Researcher: The target is bacterial V-type ATP synthase subunit F.

Target sequence: MKLAIIGERDFIWGFKGVGFSIFPVSDSSQVARALDAIGKGDYSLVYITETFAKAFLEKIDEVSKMAKVDITIIPGIQEKKLGLEKLRKIAIRAVGADIFSESQGVG

Starting minibinder: SNLAREMAKIILAEAAKEVDRLANEVLSDPGDREEFRKALREAQRDNDLARAGEILNILYKVREHQ

Structure prediction before any mutation:
Amino acid sequence: MKLAIIGERDFIWGFKGVGFSIFPVSDSSQVARALDAIGKGDYSLVYITETFAKAFLEKIDEVSKMAKVDITIIPGIQEKKLGLEKLRKIAIRAVGADIFSESQGVG
Amino acid sequence: SNLAREMAKIILAEAAKEVDRLANEVLSDPGDREEFRKALREAQRDNDLARAGEILNILYKVREHQ
Repeated sequence: MKLAIIGERDFIWGFKGVGFSIFPVSDSSQVARALDAIGKGDYSLVYITETFAKAFLEKIDEVSKMAKVDITIIPGIQEKKLGLEKLRKIAIRAVGADIFSESQGVG
Repeated sequence: SNLAREMAKIILAEAAKEVDRLANEVLSDPGDREEFRKALREAQRDNDLARAGEILNILYKVREHQ
């Protein structure tokens, strides 16, 4: 079984260690390219975050049918305040720096 | 789909093992480690892959800066 996830880099990158093919996207052209790549690949199951799925519902359905791949929309991070803020504070203390303000796309 | 939902449970179980390993590796305080494990268990209860991914990303960022 071949798995992929399409979404915001900050949310999906962690799954690289769990066996996903990762498709980080930040705009519509990147989403379209990711879906095209899914259509040409041998994926069995693809997750896409809700943030990017809403504008591509017809294309998702089309690719899913044509490539016989299960493309499943997963919820975006709507409840960040439910405990993730506490986790980020723990991380900042452990490192001694605010490592989350550095997410600016600089490699 | 039913396949996606069942696979999410399997993936979340693997994520829980990874959170436990990373938290032990990069955090020294047992209470802090437990906060991460607890947050992952909540994501498992809710079958919430995006939340699990964000939790993992936080721990990976800590490791990258050490």

Modeller: None of these binders has been made or tested, and all structures and outcomes are computed.

Researcher: The first round is Glu54→Ser, in the binder's third helix. The glutamate touches the target's Phe11, Ile77 and Leu84 and forms a salt bridge with its Arg88. What happens?

Modeller: Predicted binding is improved, and this design becomes the current lead. Serine keeps only the contact with target Leu84, so the contacts don't explain the gain. Possibly a charged group is costly to bury among hydrophobic residues.

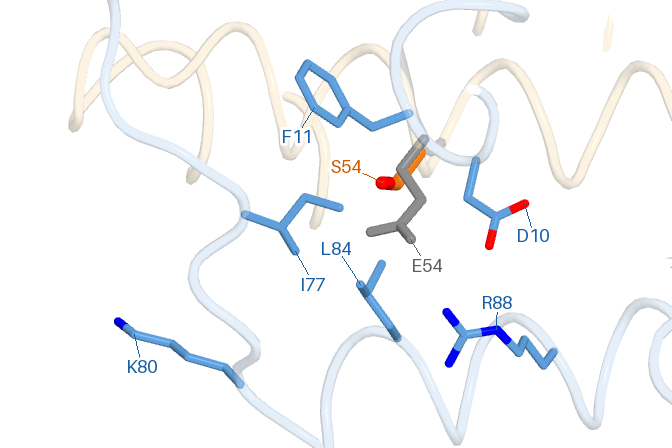
Glu54→Ser near target Phe11, Ile77, Leu84 and Arg88, with the old side chain gray, the new one orange and target residues blue. Only one of the repeated predictions is pictured each time, with dashes for its possible hydrogen bonds; the description keeps to bonds found in a majority of the models.

Researcher: What about Ala4→Met, Ala8→Lys and Leu49→Trp? Both alanines, in the first helix, hydrogen-bond through their backbones to target Tyr47, which Ala4 also touches, along with Leu45 and Thr72. Leu49 meets target Phe15, Tyr47 and Ile74.

Modeller: That design is predicted to bind more weakly. Tryptophan reaches target Phe20 and Leu45, but both backbone bonds disappear, as does the bond from binder Ser1 to target Asp70. Larger side chains probably push the first helix away.

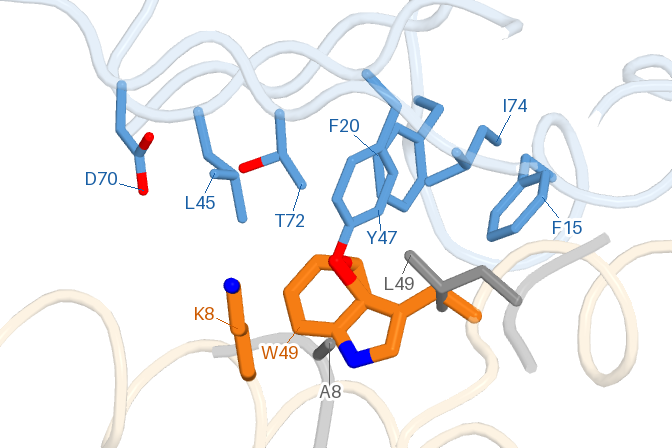
Leu49→Trp and Ala8→Lys around target Phe15, Phe20, Leu45 and Tyr47.

Researcher: Take Leu3→Met, Ala50→His, Ile58→Val and Val62→Tyr. Leu3 has no steady contact, and Ala50 grazes the target's loop around Gly76. Ile58 rests on target Leu87, Arg88 and Phe100, and Val62 on Ala91 and Val95.

Modeller: Predicted binding is sharply reduced. Val58 keeps the same partners, while Met3 gains target Met1, His50 Ile74 and Tyr62 Ala94. The rings may crowd tight spaces, though no single swap can be blamed.

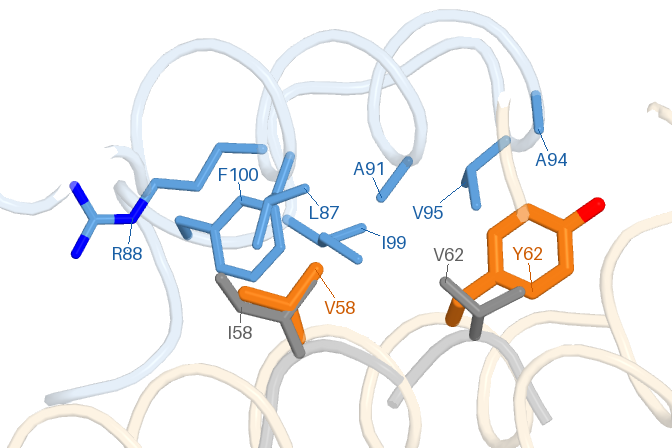
Ile58→Val and Val62→Tyr beside target Leu87, Ala91, Val95 and Phe100.

Researcher: And Met7→Val, Asn57→Phe and Gln66→Leu? Met7 lies against target Met1 and Leu45. Asn57 only brushes target Asp10, Trp13 and Gly14, and the terminal Gln66 brushes Ala94.

Modeller: Predicted binding is essentially unchanged, so the current lead stays. Val7 adds target Leu3, Phe57 settles on Asp10 and Trp13, and Leu66 finds Val95. Extra hydrophobic contact apparently isn't enough by itself.

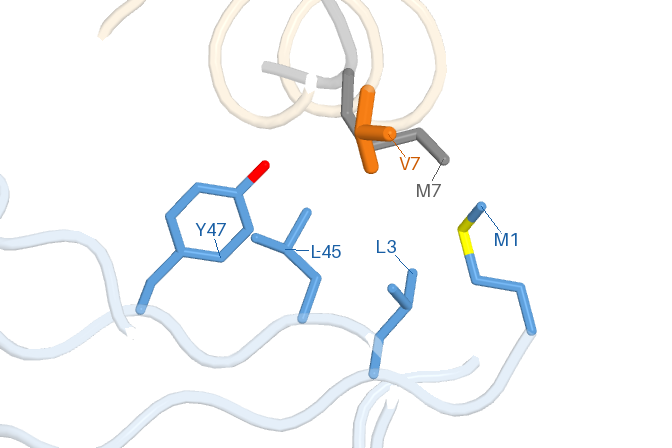
Met7→Val among target Met1, Leu3, Leu45 and Tyr47.

Researcher: Next come Val19→Leu, Ser28→Pro, Lys38→Arg and Lys61→Tyr. Only Lys61, in the third helix, has a steady partner, target Phe100.

Modeller: This design is predicted to bind more tightly and becomes the current lead. Tyr61 keeps target Phe100 and adds a hydrogen bond to Asp10. Leu19 and Pro28 make no steady contact, and Arg38 sits near the target's like-charged Lys86. An aromatic neighbour may suit Phe100, but the credit belongs to the set.

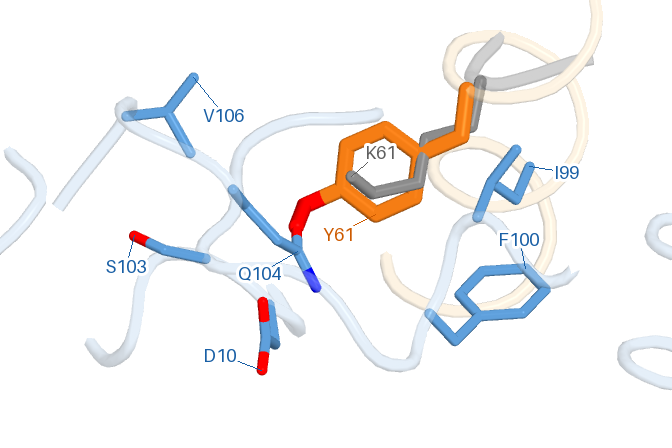
Lys61→Tyr with target Asp10, Ile99 and Phe100.

Researcher: How does Phe36→Tyr fare alone? That second-helix ring leans on target Leu87 and Ile90.

Modeller: It is expected neither to help nor to hurt, and isn't kept. Tyrosine holds both contacts and hydrogen-bonds to the backbone of target Leu87. The bond may merely repay the cost of taking the hydroxyl out of water.

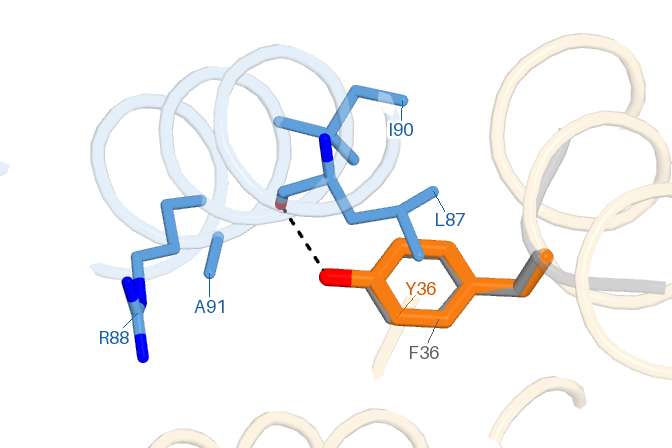
Phe36→Tyr against target Leu87 and Ile90.

Researcher: Consider Ala15→Ser, Asn57→Gln, Ile58→Val and Tyr61→Ile. Ala15 skims target Phe15 and Val18, and Asn57 skims the stretch from Arg9 to Gly14. Ile58 touches target Arg88 and Phe100, and Tyr61 has its Asp10 bond and Phe100 contact.

Modeller: Together they are expected to hurt. Gln57 gains contacts and a bond to target Gly14's backbone, but Val58 loses Arg88, and Ile61 trades Asp10 for Ile99. Ser15 remains peripheral. Reduced bulk around target Phe100 is one possible cause.

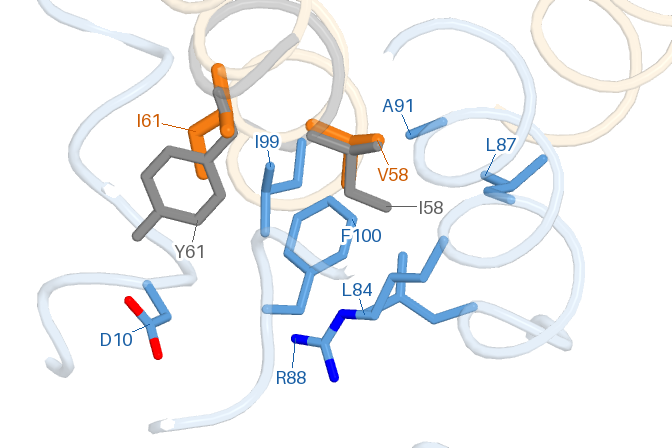
Ile58→Val and Tyr61→Ile near target Asp10, Arg88, Ile99 and Phe100.

Researcher: What of Arg51→Ala, in the third helix? The arginine hardly reaches target Gly83.

Modeller: Predicted binding stays about level, so the swap is dropped. Alanine touches target Leu82, and binder Ala50 picks up target Phe11. The long charged side chain seems dispensable.

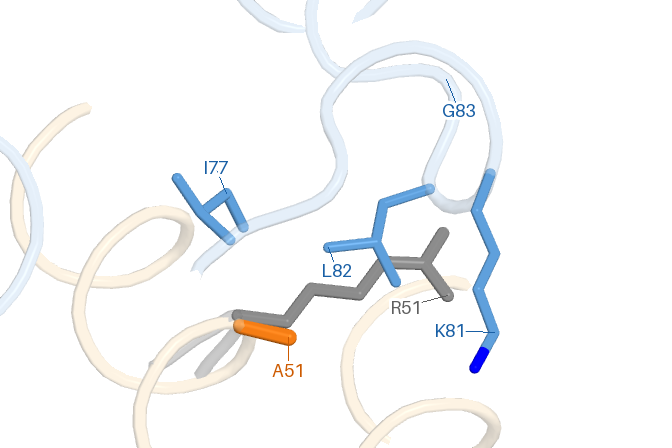
Arg51→Ala beside target Leu82 and Gly83.

Researcher: Now Glu14→Val, Ala15→Phe, Glu35→Tyr and Tyr60→Phe. Glu14 and Ala15 lie loosely by target Val18. Glu35 touches target Ile90 and salt-bridges to Lys86, and Tyr60 covers Gly14.

Modeller: The design is predicted to bind more weakly. Val14 and the new Phe15 close on target Val18, and Phe60 keeps Gly14. Tyr35 adds target Leu87 but gives up the salt bridge, while binder Ile11 loses target Leu3 and Phe15. Those losses plausibly outweigh the added contact.

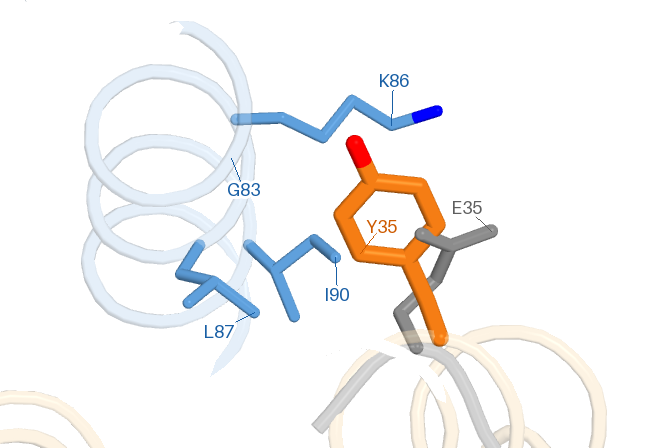
Glu35→Tyr near target Lys86, Leu87 and Ile90.

Researcher: Suppose we take Ala4→Tyr, Ala8→Phe and Tyr61→His. The alanines have their backbone bonds to target Tyr47, and Tyr61 spans target Asp10 and Phe100.

Modeller: Expected binding falls steeply. Tyr4 bonds to target Asp70 and Phe8 touches Tyr47 and Ile74, but both backbone bonds and binder Ser1's bond to Asp70 vanish. His61 retains only target Phe100. Again, bulk probably stops the first helix lying close to the target's strands.

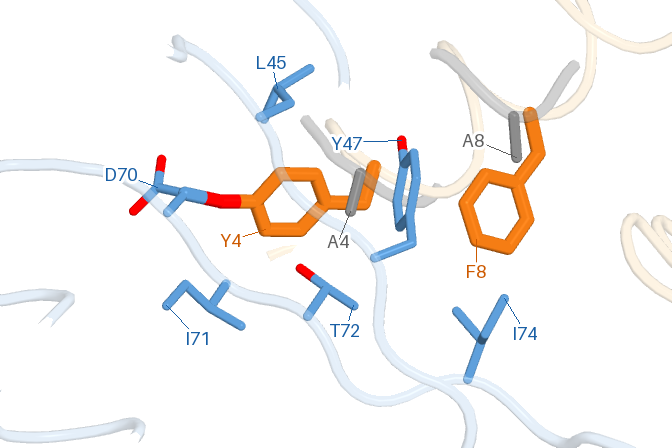
Ala4→Tyr and Ala8→Phe over target Leu45, Tyr47, Asp70 and Ile74.

Researcher: And Met7→Glu, Ala8→Val and Arg38→Glu? Met7 nestles among target Met1, Leu3 and Leu45, Ala8 bonds to target Tyr47, and Arg38 is close to target Lys86.

Modeller: Much weaker binding is predicted. Glu7 keeps only target Leu45, Val8 touches Tyr47 without the bond, and Glu38 finds no steady partner. A charge in that hydrophobic patch and branching at position 8 could both contribute.

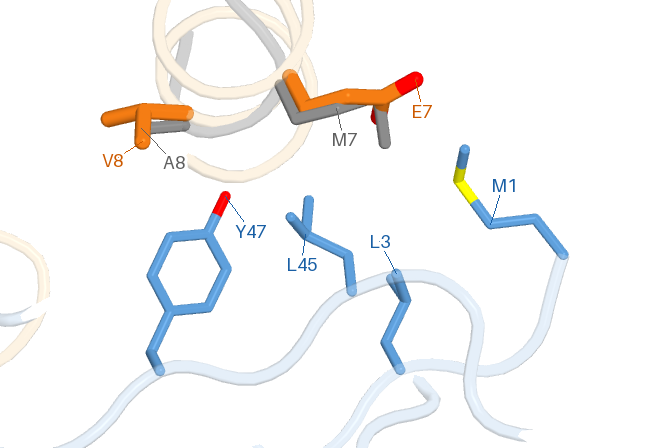
Met7→Glu and Ala8→Val by target Met1, Leu3, Leu45 and Tyr47.

Researcher: What does Asp32→Leu do? This second-helix aspartate touches target Ile90 and pairs with its Arg93.

Modeller: It is expected to hurt. Leucine keeps target Ile90 but cannot form the salt bridge, and the binder's third helix loses contacts with target Ile99 and Phe100. The charge pair likely helps hold this end of the target in place.

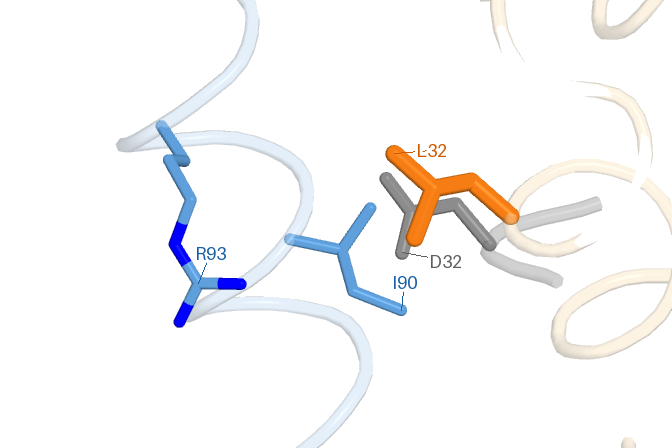
Asp32→Leu beside target Ile90 and Arg93.

Researcher: Then there are Glu18→Pro, Ala50→Val, Ile58→Val and Val62→Ala. Glu18 grazes target Gly17 and Val18, and Ala50 touches Gly76. Ile58 meets target Arg88 and Phe100, and Val62 meets Ala91 and Val95.

Modeller: Predicted binding is reduced. Val50 reaches target Phe11, Ile74 and Ile77, and Val58 keeps its partners, but Ala62 hardly reaches the target and binder His65 loses target Val95. Pro18 stays peripheral, though a proline may also distort the first helix.

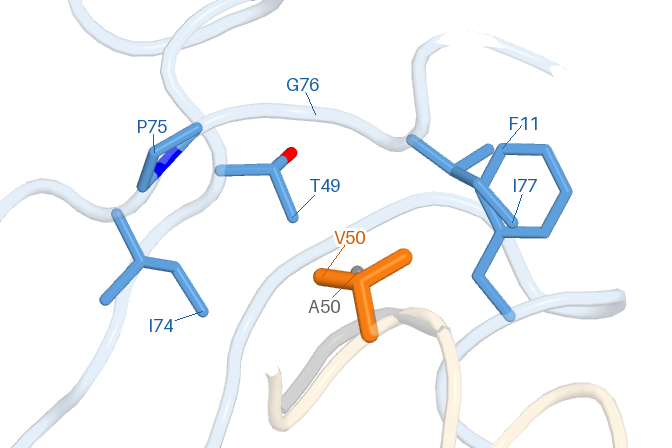
Ala50→Val near target Phe11, Ile74, Gly76 and Ile77.

Researcher: How about Ala15→Asn by itself? The alanine makes only glancing contact with target Phe15 and Val18.

Modeller: That variant is predicted to bind more weakly. The contacts stay just as faint and offer no explanation. Asparagine favors helices less than alanine does, and may sit poorly beside two hydrophobic residues.

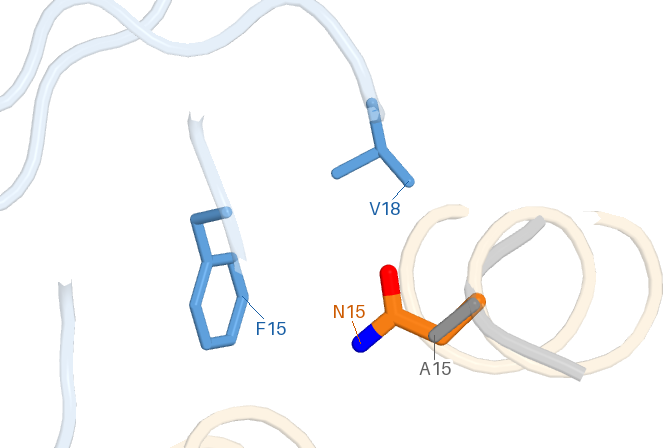
Binder Ala15→Asn next to target Phe15 and Val18.

Researcher: Take Ala4→Pro, Leu56→Ala, Tyr60→Arg and Tyr61→Leu. Ala4 touches target Leu45 and Thr72 and bonds to Tyr47. Leu56 and Tyr60 flank target Gly14, and Tyr61 contacts Asp10 and Phe100.

Modeller: These are expected to hurt badly. Pro4 keeps the bond but loses target Leu45, and binder Ser1 lets go of target Asp70. Ala56 still touches target Gly14, Arg60 scarcely does, and Leu61 keeps only Phe100. Weakening two regions at once may account for the size of the drop.

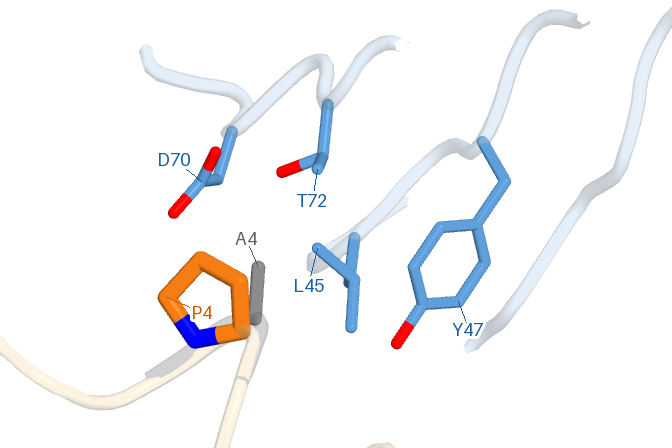
Ala4→Pro near target Leu45, Tyr47, Asp70 and Thr72.

Researcher: What if the only swap is Tyr61→Phe? The tyrosine's ring is on target Phe100 and its hydroxyl bonds to Asp10.

Modeller: Predicted binding hardly moves, and tyrosine stays. Phenylalanine keeps the ring contact without the bond, which suggests that the hydroxyl contributes little.

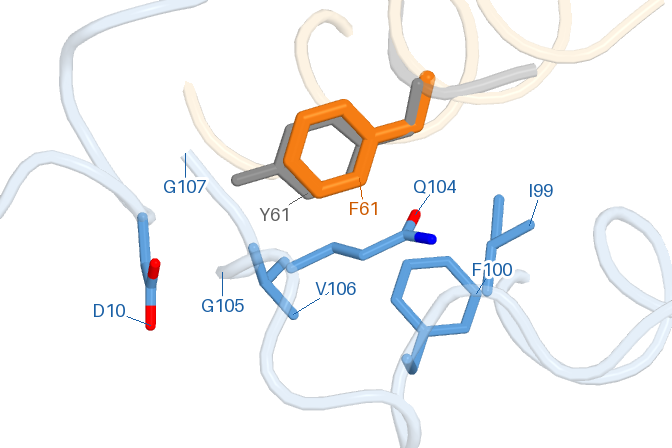
Tyr61→Phe with target Asp10 and Phe100.

Researcher: And Phe36→Gly, Arg51→Lys and Ile58→Leu? Phe36 covers target Leu87 and Ile90, Arg51 brushes Gly83, and Ile58 touches Arg88 and Phe100.

Modeller: Weaker binding is predicted. Gly36 loses nearly all contact, Lys51 reaches target Leu84, and Leu58 exchanges target Phe100 for Leu87 and Ala91. Removing the ring probably leaves a hydrophobic gap, though that swap isn't isolated.

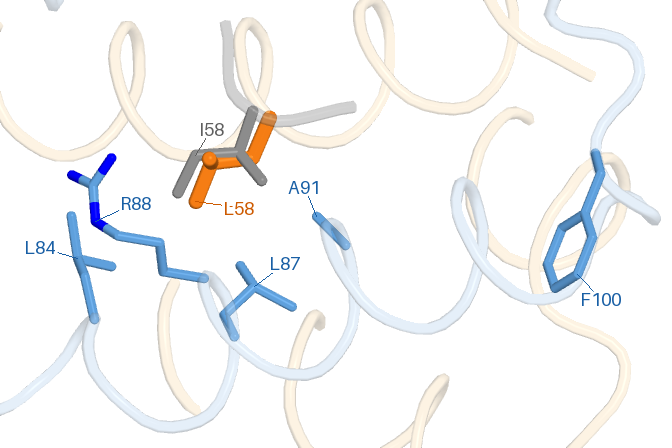
Ile58→Leu among target Leu87, Arg88, Ala91 and Phe100.

Researcher: Consider Met7→Ile, Ile10→Leu and Arg51→Gly. Met7 touches target Met1, Leu3 and Leu45, Ile10 has no steady partner, and Arg51 brushes target Gly83.

Modeller: The design is predicted to bind far more tightly and becomes the current lead. Ile7 keeps the same partners, Leu10 still has none, and Gly51 grazes target Leu82. Elsewhere, binder Ala8 closes on target Tyr47, binder Ala50 touches target Phe11, and binder Asp46 salt-bridges to target Lys81. The helices may seat more closely, but alanine at 51 changed little, so removing the arginine is unlikely to be the whole story.

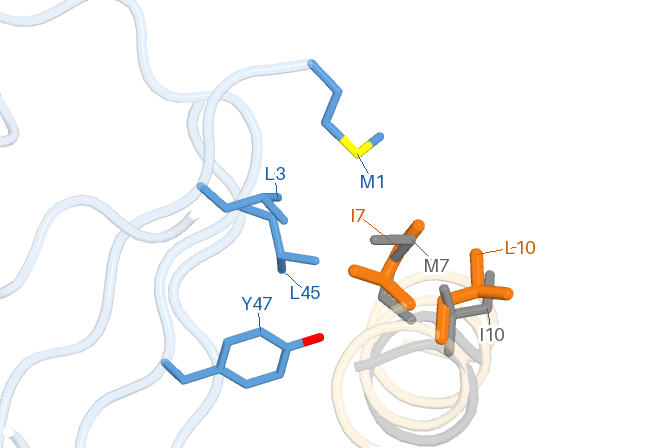
Met7→Ile and Ile10→Leu with target Met1, Leu3, Leu45 and Tyr47.

Researcher: What about Ala39→Ile, Asp46→Leu and Tyr60→Phe? In the second helix, Ala39 skims target Leu82 and Leu87, and Asp46 pairs with Lys81. Tyr60 rests on target Gly14 and Lys16.

Modeller: Predicted binding is reduced. Ile39 presses on both leucines and Phe60 trades target Lys16 for Trp13, while Leu46 touches Lys81 without a salt bridge. Losing that charge pair is a plausible cause.

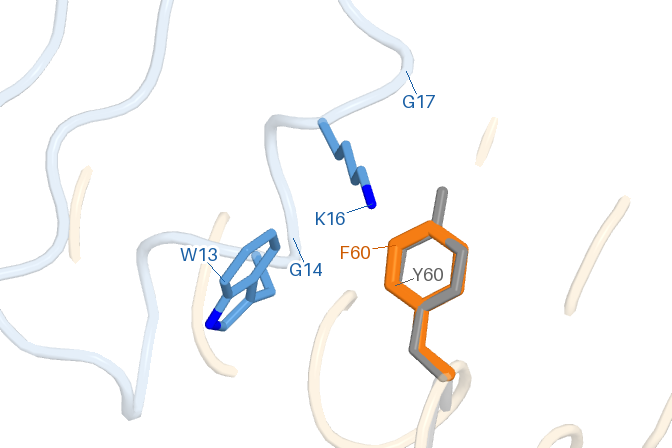
Tyr60→Phe beside target Trp13, Gly14 and Lys16.

Researcher: Which design comes out best overall?

Modeller: The current lead, which is predicted to bind far more tightly than the starting design. It carries Met7→Ile, Ile10→Leu, Val19→Leu, Ser28→Pro, Lys38→Arg, Arg51→Gly, Glu54→Ser and Lys61→Tyr.

Its sequence is: SNLAREIAKLILAEAAKELDRLANEVLPDPGDREEFRRALREAQRDNDLAGAGSILNILYYVREHQ

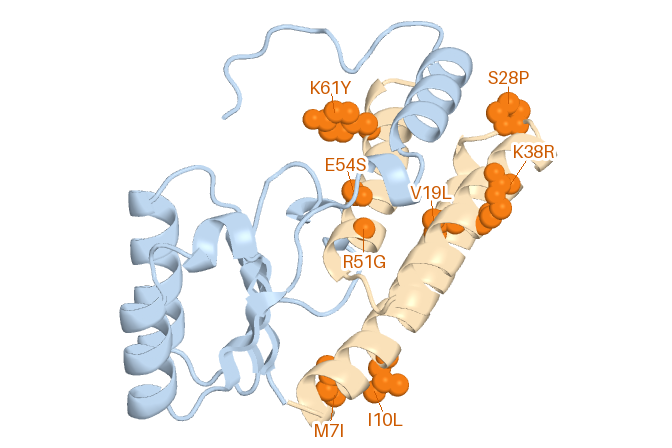
The final complex, with the target pale blue, the binder pale orange and side chains differing from the start as orange spheres.

Researcher: So what does this target want from a binder?

Modeller: In the first helix, the predictions favor alanines at 4 and 8, small enough to let the backbone approach target Tyr47. Beside them, hydrophobic Ile7 and Ile11 cover the target's Met1, Leu3, Leu45, Phe15 and Phe20.

In the second helix, they favor an aromatic ring at 36 against target Leu87 and Ile90, and acids at 32, 35 and 46 facing target Arg93, Lys86 and Lys81. Only the acid at 32 is examined alone.

In the third helix, they favor small residues at 50, 51 and 54, medium hydrophobic ones at 49, 58 and 62, and tyrosine or phenylalanine at 61 against target Phe100. Much of this rests on grouped swaps.

The predictions argue against bulk at 4 and 8, charge at 7, asparagine at 15, and trading those acids for hydrophobic side chains. They also warn against assuming that an extra contact or hydrogen bond will help.